# Mutating a minibinder against a Lachnospiraceae HD domain protein

The target is an HD domain-containing protein from unclassified Lachnospiraceae, possibly a single domain of it.

Target sequence: MREEIIKKAADFLQTELRKTVGFTDRTERMVEYRIEHSFRVARIAREIAKGEGFDEERMYVAALLHDIGYTVQYESAEDASRHGRVGAEIARPFFKELGYTDAEVEEMCYGIAIHVDDTSDFSGERTPFALTVGDADNIDRFDAYRIYEGLEFMKFSEMPLAEQIDFTDKRISKLKQFREYPYGTKTADNMWHEKVDFQLEYFNRLKNQLESSSIATI

Starting design, a 90-residue minibinder: DDDEKRALFKLMIRVFFLLEAAYYKDRNNEEVNRLRDVFMSMDVDDDDEDDDEELEEAADKLAQKGQDSKLVKAARRFLRLRRRRRRRRR

The predicted pose of the binder on its target:
Amino acid sequence: MREEIIKKAADFLQTELRKTVGFTDRTERMVEYRIEHSFRVARIAREIAKGEGFDEERMYVAALLHDIGYTVQYESAEDASRHGRVGAEIARPFFKELGYTDAEVEEMCYGIAIHVDDTSDFSGERTPFALTVGDADNIDRFDAYRIYEGLEFMKFSEMPLAEQIDFTDKRISKLKQFREYPYGTKTADNMWHEKVDFQLEYFNRLKNQLESSSIATI
Amino acid sequence: DDDEKRALFKLMIRVFFLLEAAYYKDRNNEEVNRLRDVFMSMDVDDDDEDDDEELEEAADKLAQKGQDSKLVKAARRFLRLRRRRRRRRR
Repeated sequence: MREEIIKKAADFLQTELRKTVGFTDRTERMVEYRIEHSFRVARIAREIAKGEGFDEERMYVAALLHDIGYTVQYESAEDASRHGRVGAEIARPFFKELGYTDAEVEEMCYGIAIHVDDTSDFSGERTPFALTVGDADNIDRFDAYRIYEGLEFMKFSEMPLAEQIDFTDKRISKLKQFREYPYGTKTADNMWHEKVDFQLEYFNRLKNQLESSSIATI
Repeated sequence: DDDEKRALFKLMIRVFFLLEAAYYKDRNNEEVNRLRDVFMSMDVDDDDEDDDEELEEAADKLAQKGQDSKLVKAARRFLRLRRRRRRRRR
């Protein structure tokens, strides 16, 4: 990958997202968290591109800007669901400035456009490249950091023991179902299974520990 | 097809986390409890129309009470996609 191109993309992302501090109660921490997430998604997408043999630089740059649509202030949750499509239009002139061909720009923008809402009503060829933006985004959502965030958000430590066990059981049950998510590439599918299997391992061990937290029935 | 299946999985994940938050906020909410009981047994390939009807009824009662609007919207979207996919498979 060309370091100059990567630096320009990273600078664009950080500059534009940092302008949104204060938008609809956005704190500086929330904006930095989205920048951090964007870098992780780009690295995941590059790894998928390497495993599949398509262009690592274009994949990294497209995935890095996948949430650039959050530079627009939305009035409702329904409007915010369009941030992929809005982000593609923000990114388009920037990709052209980087020197990508029209065909390259269109594929990168299409991947960004469909990463949130990939229903069949948005026309275009759903290539492995295009699907990888959303795949990488979803893989990051289930990595180790999200275990901590989920438990913190739910105030798990404040739940009575019986509720902690119920929470953990329900999480294990749904993770088994989520494991069957149909990814756009074999590389992404393998990475997804690895992440979900790590979460299953964590929650199965937690379940055993929680079940040992009272008088044993035997 | 695969595109609709991906969309259904994304909605299922969203409904799960919204439902989790609603349930642990108020364990005594009958409509949330019904949603949870039905939803935990469902997957994207499940064709059980009785489950769809029960999920819809619980979501409608939450809407009538003005509760959990994000969850209600996500559940209704999930049901719409499931029903559309079922019709296309028939």

Every structure and binding outcome described here is computed, not measured.

Binder helix 1 makes most of the contacts. Near its start, R6 forms salt bridges with target D118 and D135. In the middle, I13, F16 and F17 cover a patch around target F142 and F178, and farther along E20 pairs with target R171. Binder helix 2 and the following loop lie against target K170 and K174. This design is the first parent sequence, and each new design is compared with the current parent.

## Design 1

After F39->L + M40->I, the predicted affinity for the target is about the same. Both sit in helix 2. L39 loses the phenyl ring's contact with target K174 but keeps the backbone hydrogen bond, which needs no particular side chain. I40 still touches target K170. The parent sequence stays.

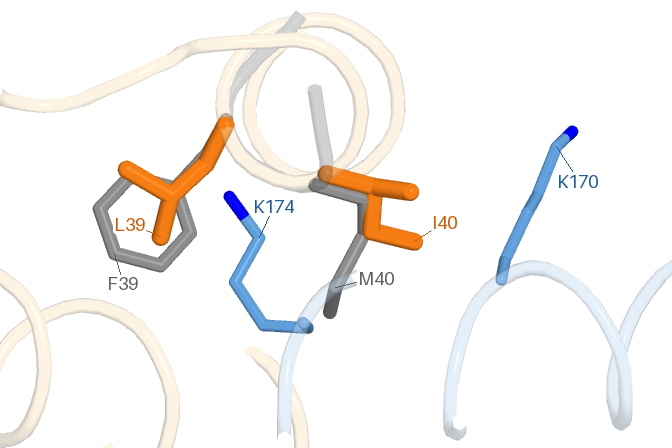
F39->L + M40->I beside target K170 and K174, with old side chains gray, new ones orange and target residues blue. Here and below, any dashes link polar atoms that lie close in one sampled model; the discussion ignores those that don't recur across predictions.

## Design 2

Following K5->R + F16->V, the modelled complex shows essentially unchanged binding. In helix 1, V16 keeps target F178 but no longer reaches R171 or K174. R5 adds a hydrogen bond to the target E180 backbone, which may offset that loss. Neither is kept.

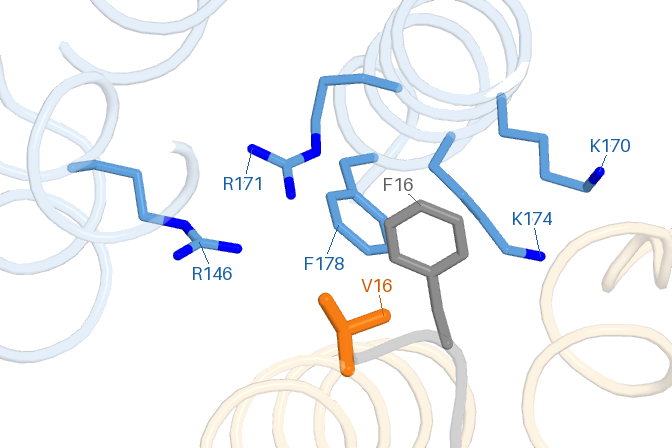
F16->V with target R171, K174 and F178.

## Design 3

When introduced into this binder, R6->Y + F39->L is predicted to impair binding. Y6 hydrogen-bonds to target D135 but, being neutral, cannot replace arginine's salt bridges to D118 and D135. Since L39 was tolerated in design 1, position 6 is the likelier cause.

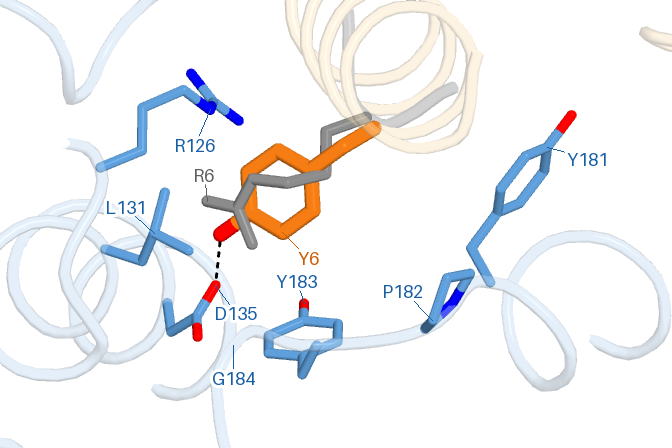
R6->Y with target L131, D135, P182 and Y183.

## Design 4

Upon R6->W + A7->Y, the complex is expected to form less readily. W6 lies against target L131, Y181 and P182, and Y7 reaches target D118. However, binder R6 and K10 both lose their salt bridges, suggesting that aromatic bulk is a poor trade for charge pairing here.

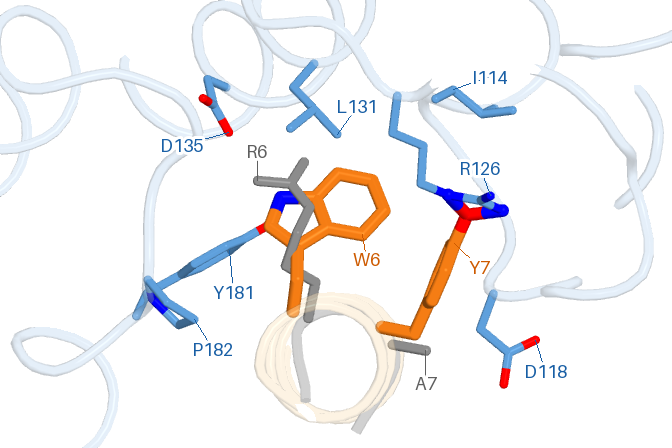
R6->W + A7->Y with target D118, L131, D135 and Y181.

## Design 5

For the E20->F + F39->M variant, the modelled interface binds worse. F20 exchanges the salt bridge to target R171 for contact with G150, F153 and M154, while M39 retains only the backbone bond to target K174. The distant salt bridges of binder R6 also disappear, so the cause is hard to localize.

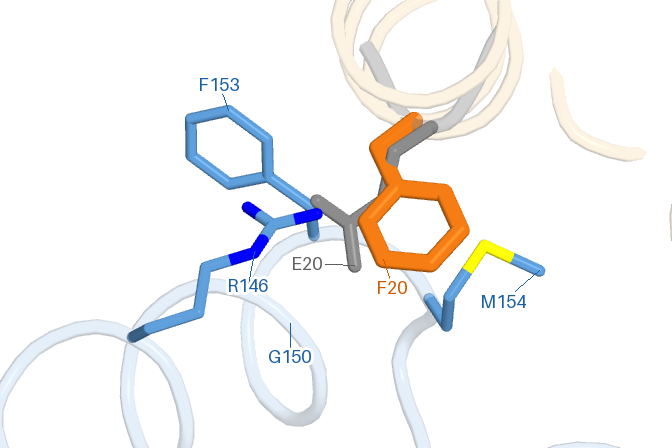
E20->F with target G150, F153 and M154.

## Design 6

Two changes are made to the binder: A21->E + D43->H. The predicted outcome for binding is an improvement. E21 reaches target F153, which alanine only grazed. In the loop after helix 2, H43 settles against target Q177 and hydrogen-bonds to E180, an acid that aspartate would tend to repel. Either may contribute, and the pair enters the parent sequence.

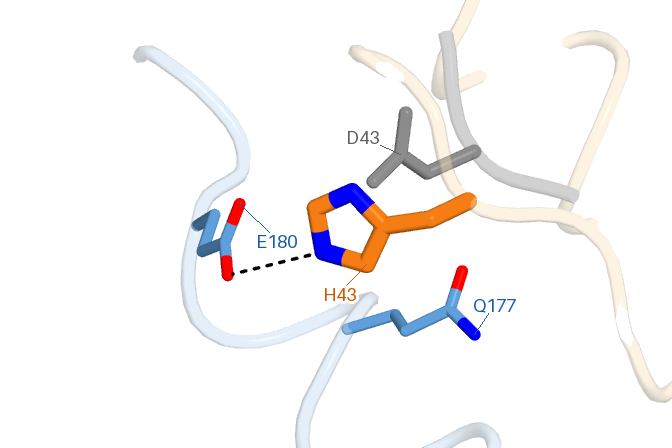
D43->H with target Q177 and E180.

## Design 7

After I13->D + F39->Y, the predicted affinity is lower. Y39 preserves phenylalanine's contacts. D13 gains salt bridges to target R141 and R146, but loses Y181 and puts a charge against F142 and F178. Stripping water from a carboxylate there probably costs more than the bridges return.

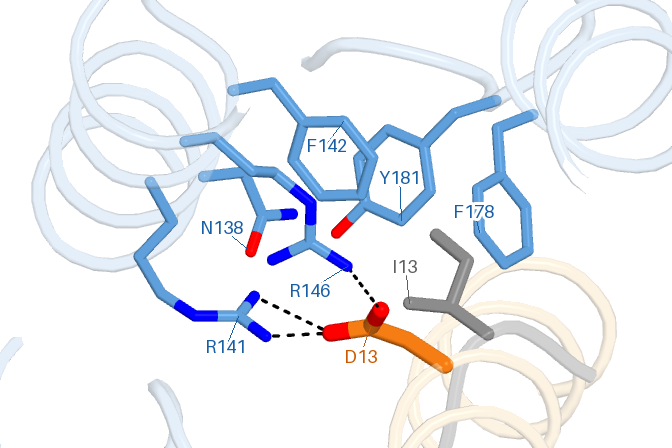
I13->D with target R141, F142, R146 and F178.

## Design 8

Following R6->Y alone, the modelled complex shows impaired binding. Tyrosine again hydrogen-bonds to target D135, but the salt bridge goes, as do the hydrogen bonds to the backbone of target L131 and P182. This isolates the cost suspected in design 3.

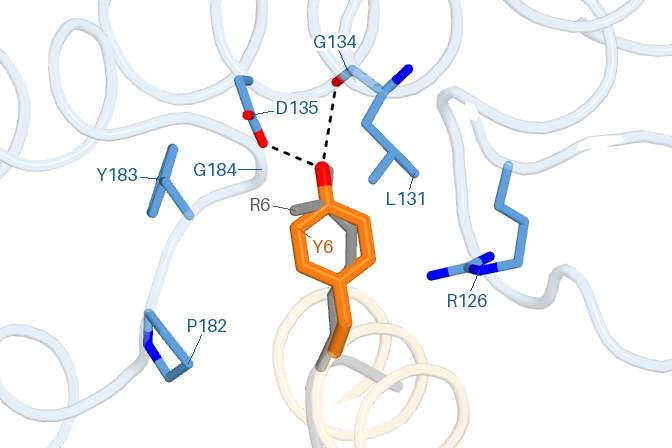
R6->Y with target L131, D135, P182 and Y183.

## Design 9

When introduced into this binder, F16->E + M42->K is predicted to impair binding severely. E16 pairs with target R146, R171 and K174 but abandons F178, and loop residue 42 loses its backbone bond to target Q177. The whole binder shifts. As in design 7, new salt bridges seem unable to replace nonpolar contact in the middle of helix 1.

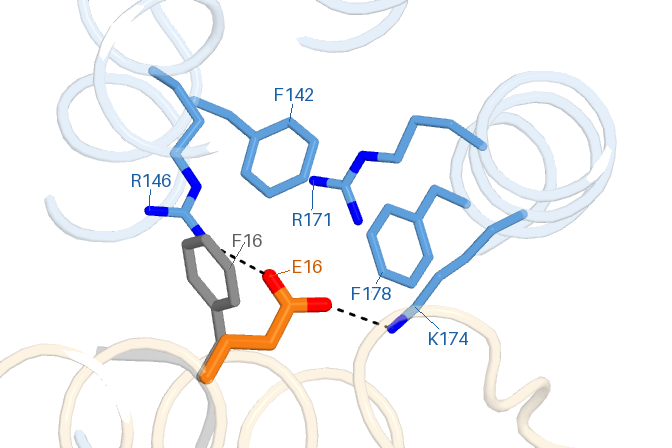
F16->E with target R146, R171, K174 and F178.

## Design 10

Upon F39->A + R77->P, the complex is expected to form less readily. A39 holds target K174 only through its backbone. In binder helix 4, P77 gives up a salt bridge to target D117, and proline may also disturb the helix. Their separate effects are unresolved.

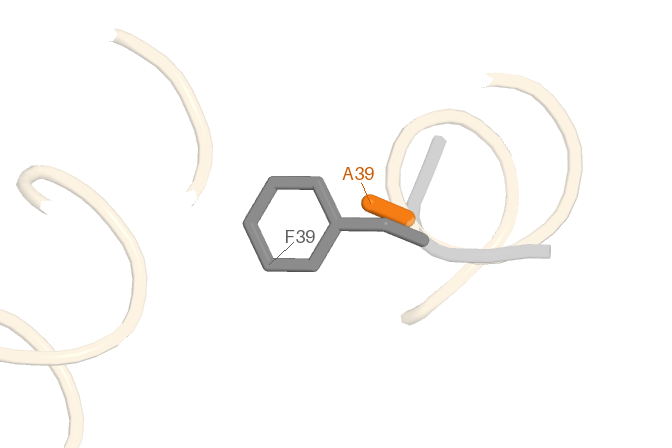
F39->A, with no target residue near enough to be drawn.

## Design 11

For the R6->V variant, the modelled interface binds worse. Valine touches only target P182, leaving D135 and the nearby backbone without their partner. A small side chain thus fares like the aromatic ones, pointing to a need for arginine's reach and charge.

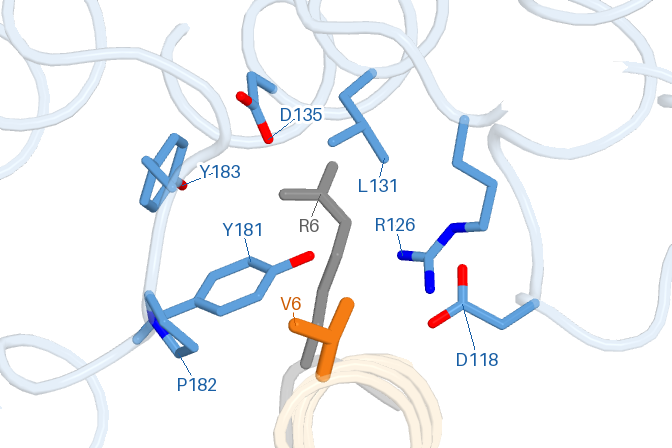
R6->V with target L131, D135 and P182.

## Design 12

One change is made to the binder: Y24->D. The predicted outcome for binding is an improvement. At the far end of helix 1, tyrosine lay against target M154, M159 and F167. Aspartate instead touches F153 and forms a salt bridge with K155, while binder E20 gains one with target R146. Charge pairing appears to suit this edge of the interface, and D24 joins the parent sequence.

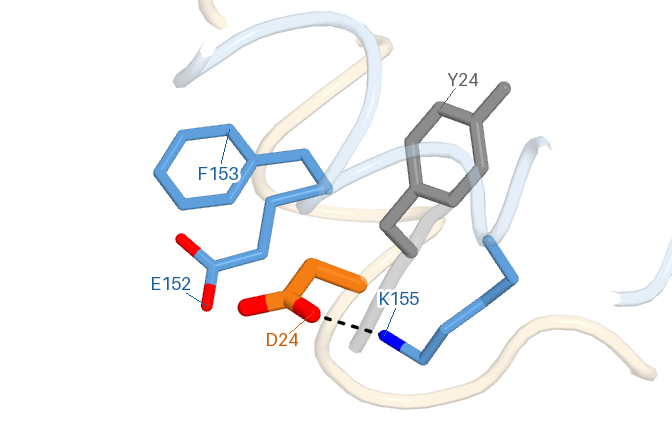
Y24->D with target E152, F153 and K155.

## Design 13

After E20->W + H43->N, the predicted affinity is much lower. W20 contacts target E149, G150, F153 and R171 but forfeits the salt bridges to R146 and R171. N43 scarcely reaches target Q177. Together with design 5, this suggests that position 20 needs its acid, though neither design isolates it.

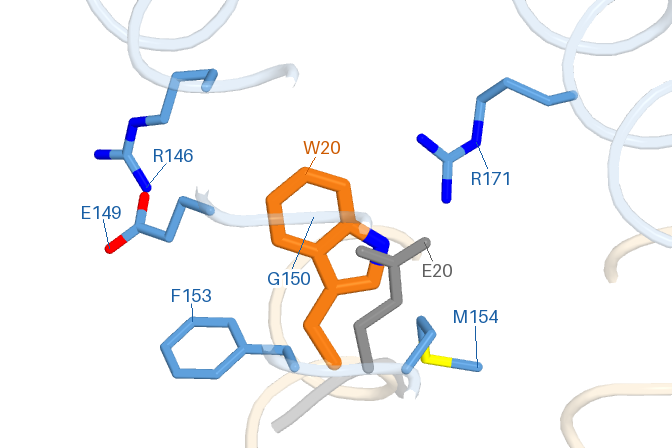
E20->W with target R146, E149, F153 and R171.

## Design 14

Following E21->W + M40->T, the modelled complex shows impaired binding. W21 meets target F153 as glutamate did, gaining no new partner. The shorter, more polar T40 keeps target K170 but loses K174. These small differences do not clearly explain the decline.

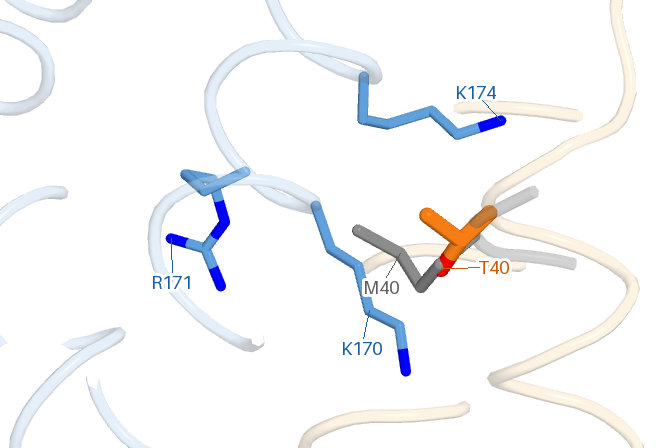
M40->T with target K170, R171 and K174.

## Design 15

When introduced into this binder, R6->M + I13->Y is predicted to impair binding severely. M6 stays against target L131 and Y181 but loses all of arginine's polar bonds. Y13 keeps isoleucine's partners and adds target N138. The lost charge fits earlier results, and the ring may also crowd its site.

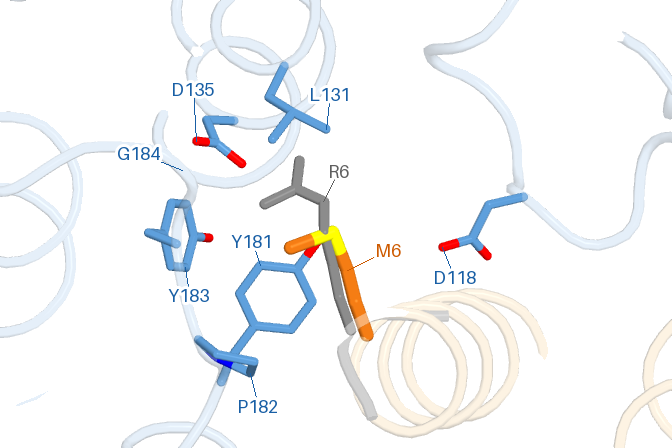
R6->M with target D118, L131, D135 and Y181.

## Design 16

Upon F9->Y + R27->P, the complex is expected to form more readily. Y9 keeps target E180, Y181 and P182 but leaves F178. P27, in the loop after helix 1, drops a salt bridge to target E158 and only brushes K155. The contacts do not explain the gain, although proline might stiffen the loop. Both enter the parent sequence.

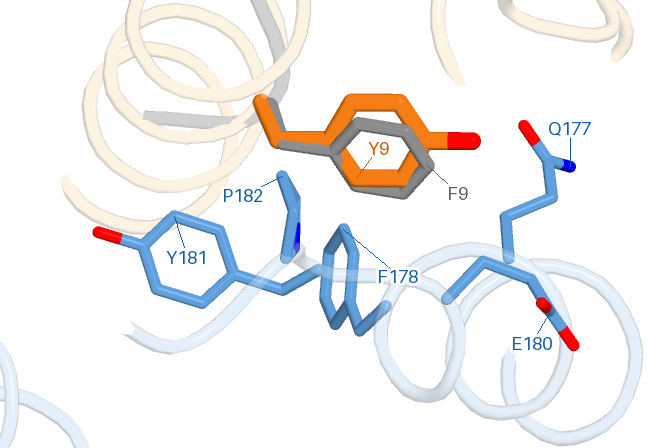
F9->Y with target E180, Y181 and P182.

## Design 17

For the D3->A + I13->M variant, the modelled interface binds about the same. D3 only grazed target R126, so alanine gives up little. Flexible, nonpolar M13 keeps target F142, F178 and W192 and adds N138 and Y181, apparently suiting this patch as isoleucine does. The parent sequence stays.

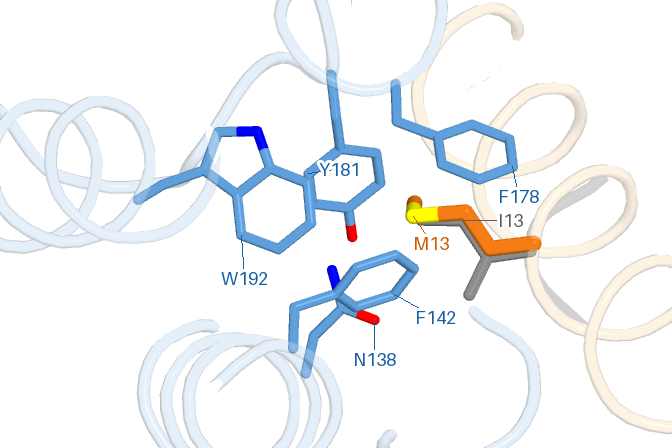
I13->M with target N138, F142, F178 and W192.

## The resulting binder

Design 16 is the best overall, carrying F9->Y + A21->E + Y24->D + R27->P + D43->H. Its predicted binding is far better than that of the starting design, and its interface is modelled with confidence.

Final sequence: DDDEKRALYKLMIRVFFLLEEAYDKDPNNEEVNRLRDVFMSMHVDDDDEDDDEELEEAADKLAQKGQDSKLVKAARRFLRLRRRRRRRRR

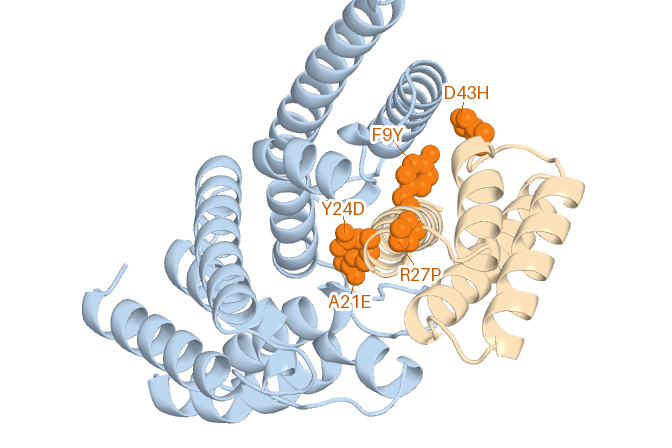
The whole final complex, with the target pale blue, the binder pale orange and side chains that differ from the start as orange spheres.

## What this target wants from a binder

The predictions favor a helix with a nonpolar middle and charged residues on either side. Binder position 6 wants arginine, pairing with target D118 and D135 and hydrogen-bonding to nearby backbone. Every replacement tried there comes with weaker predicted binding.

In the middle, the favored residues are an aromatic at 9 against target Y181 and P182, isoleucine or methionine at 13 against F142 and F178, and a nonpolar side chain at 16 against F178. Farther along, acids are favored: E20 for target R146 and R171, and D24 for K155.

Binder residues 39 to 44 support this helix, largely through backbone bonds to target K174 and Q177. E21 with H43, and Y9 with P27, are favored as pairs, with their individual contributions unknown.

The predictions argue against removing R6 and, less firmly because the mutations came in pairs, against acids at 13 or 16, aromatics at 20 and proline within helix 4. A new salt bridge seems to help at the edge of the interface, but not when it displaces nonpolar contact at the center.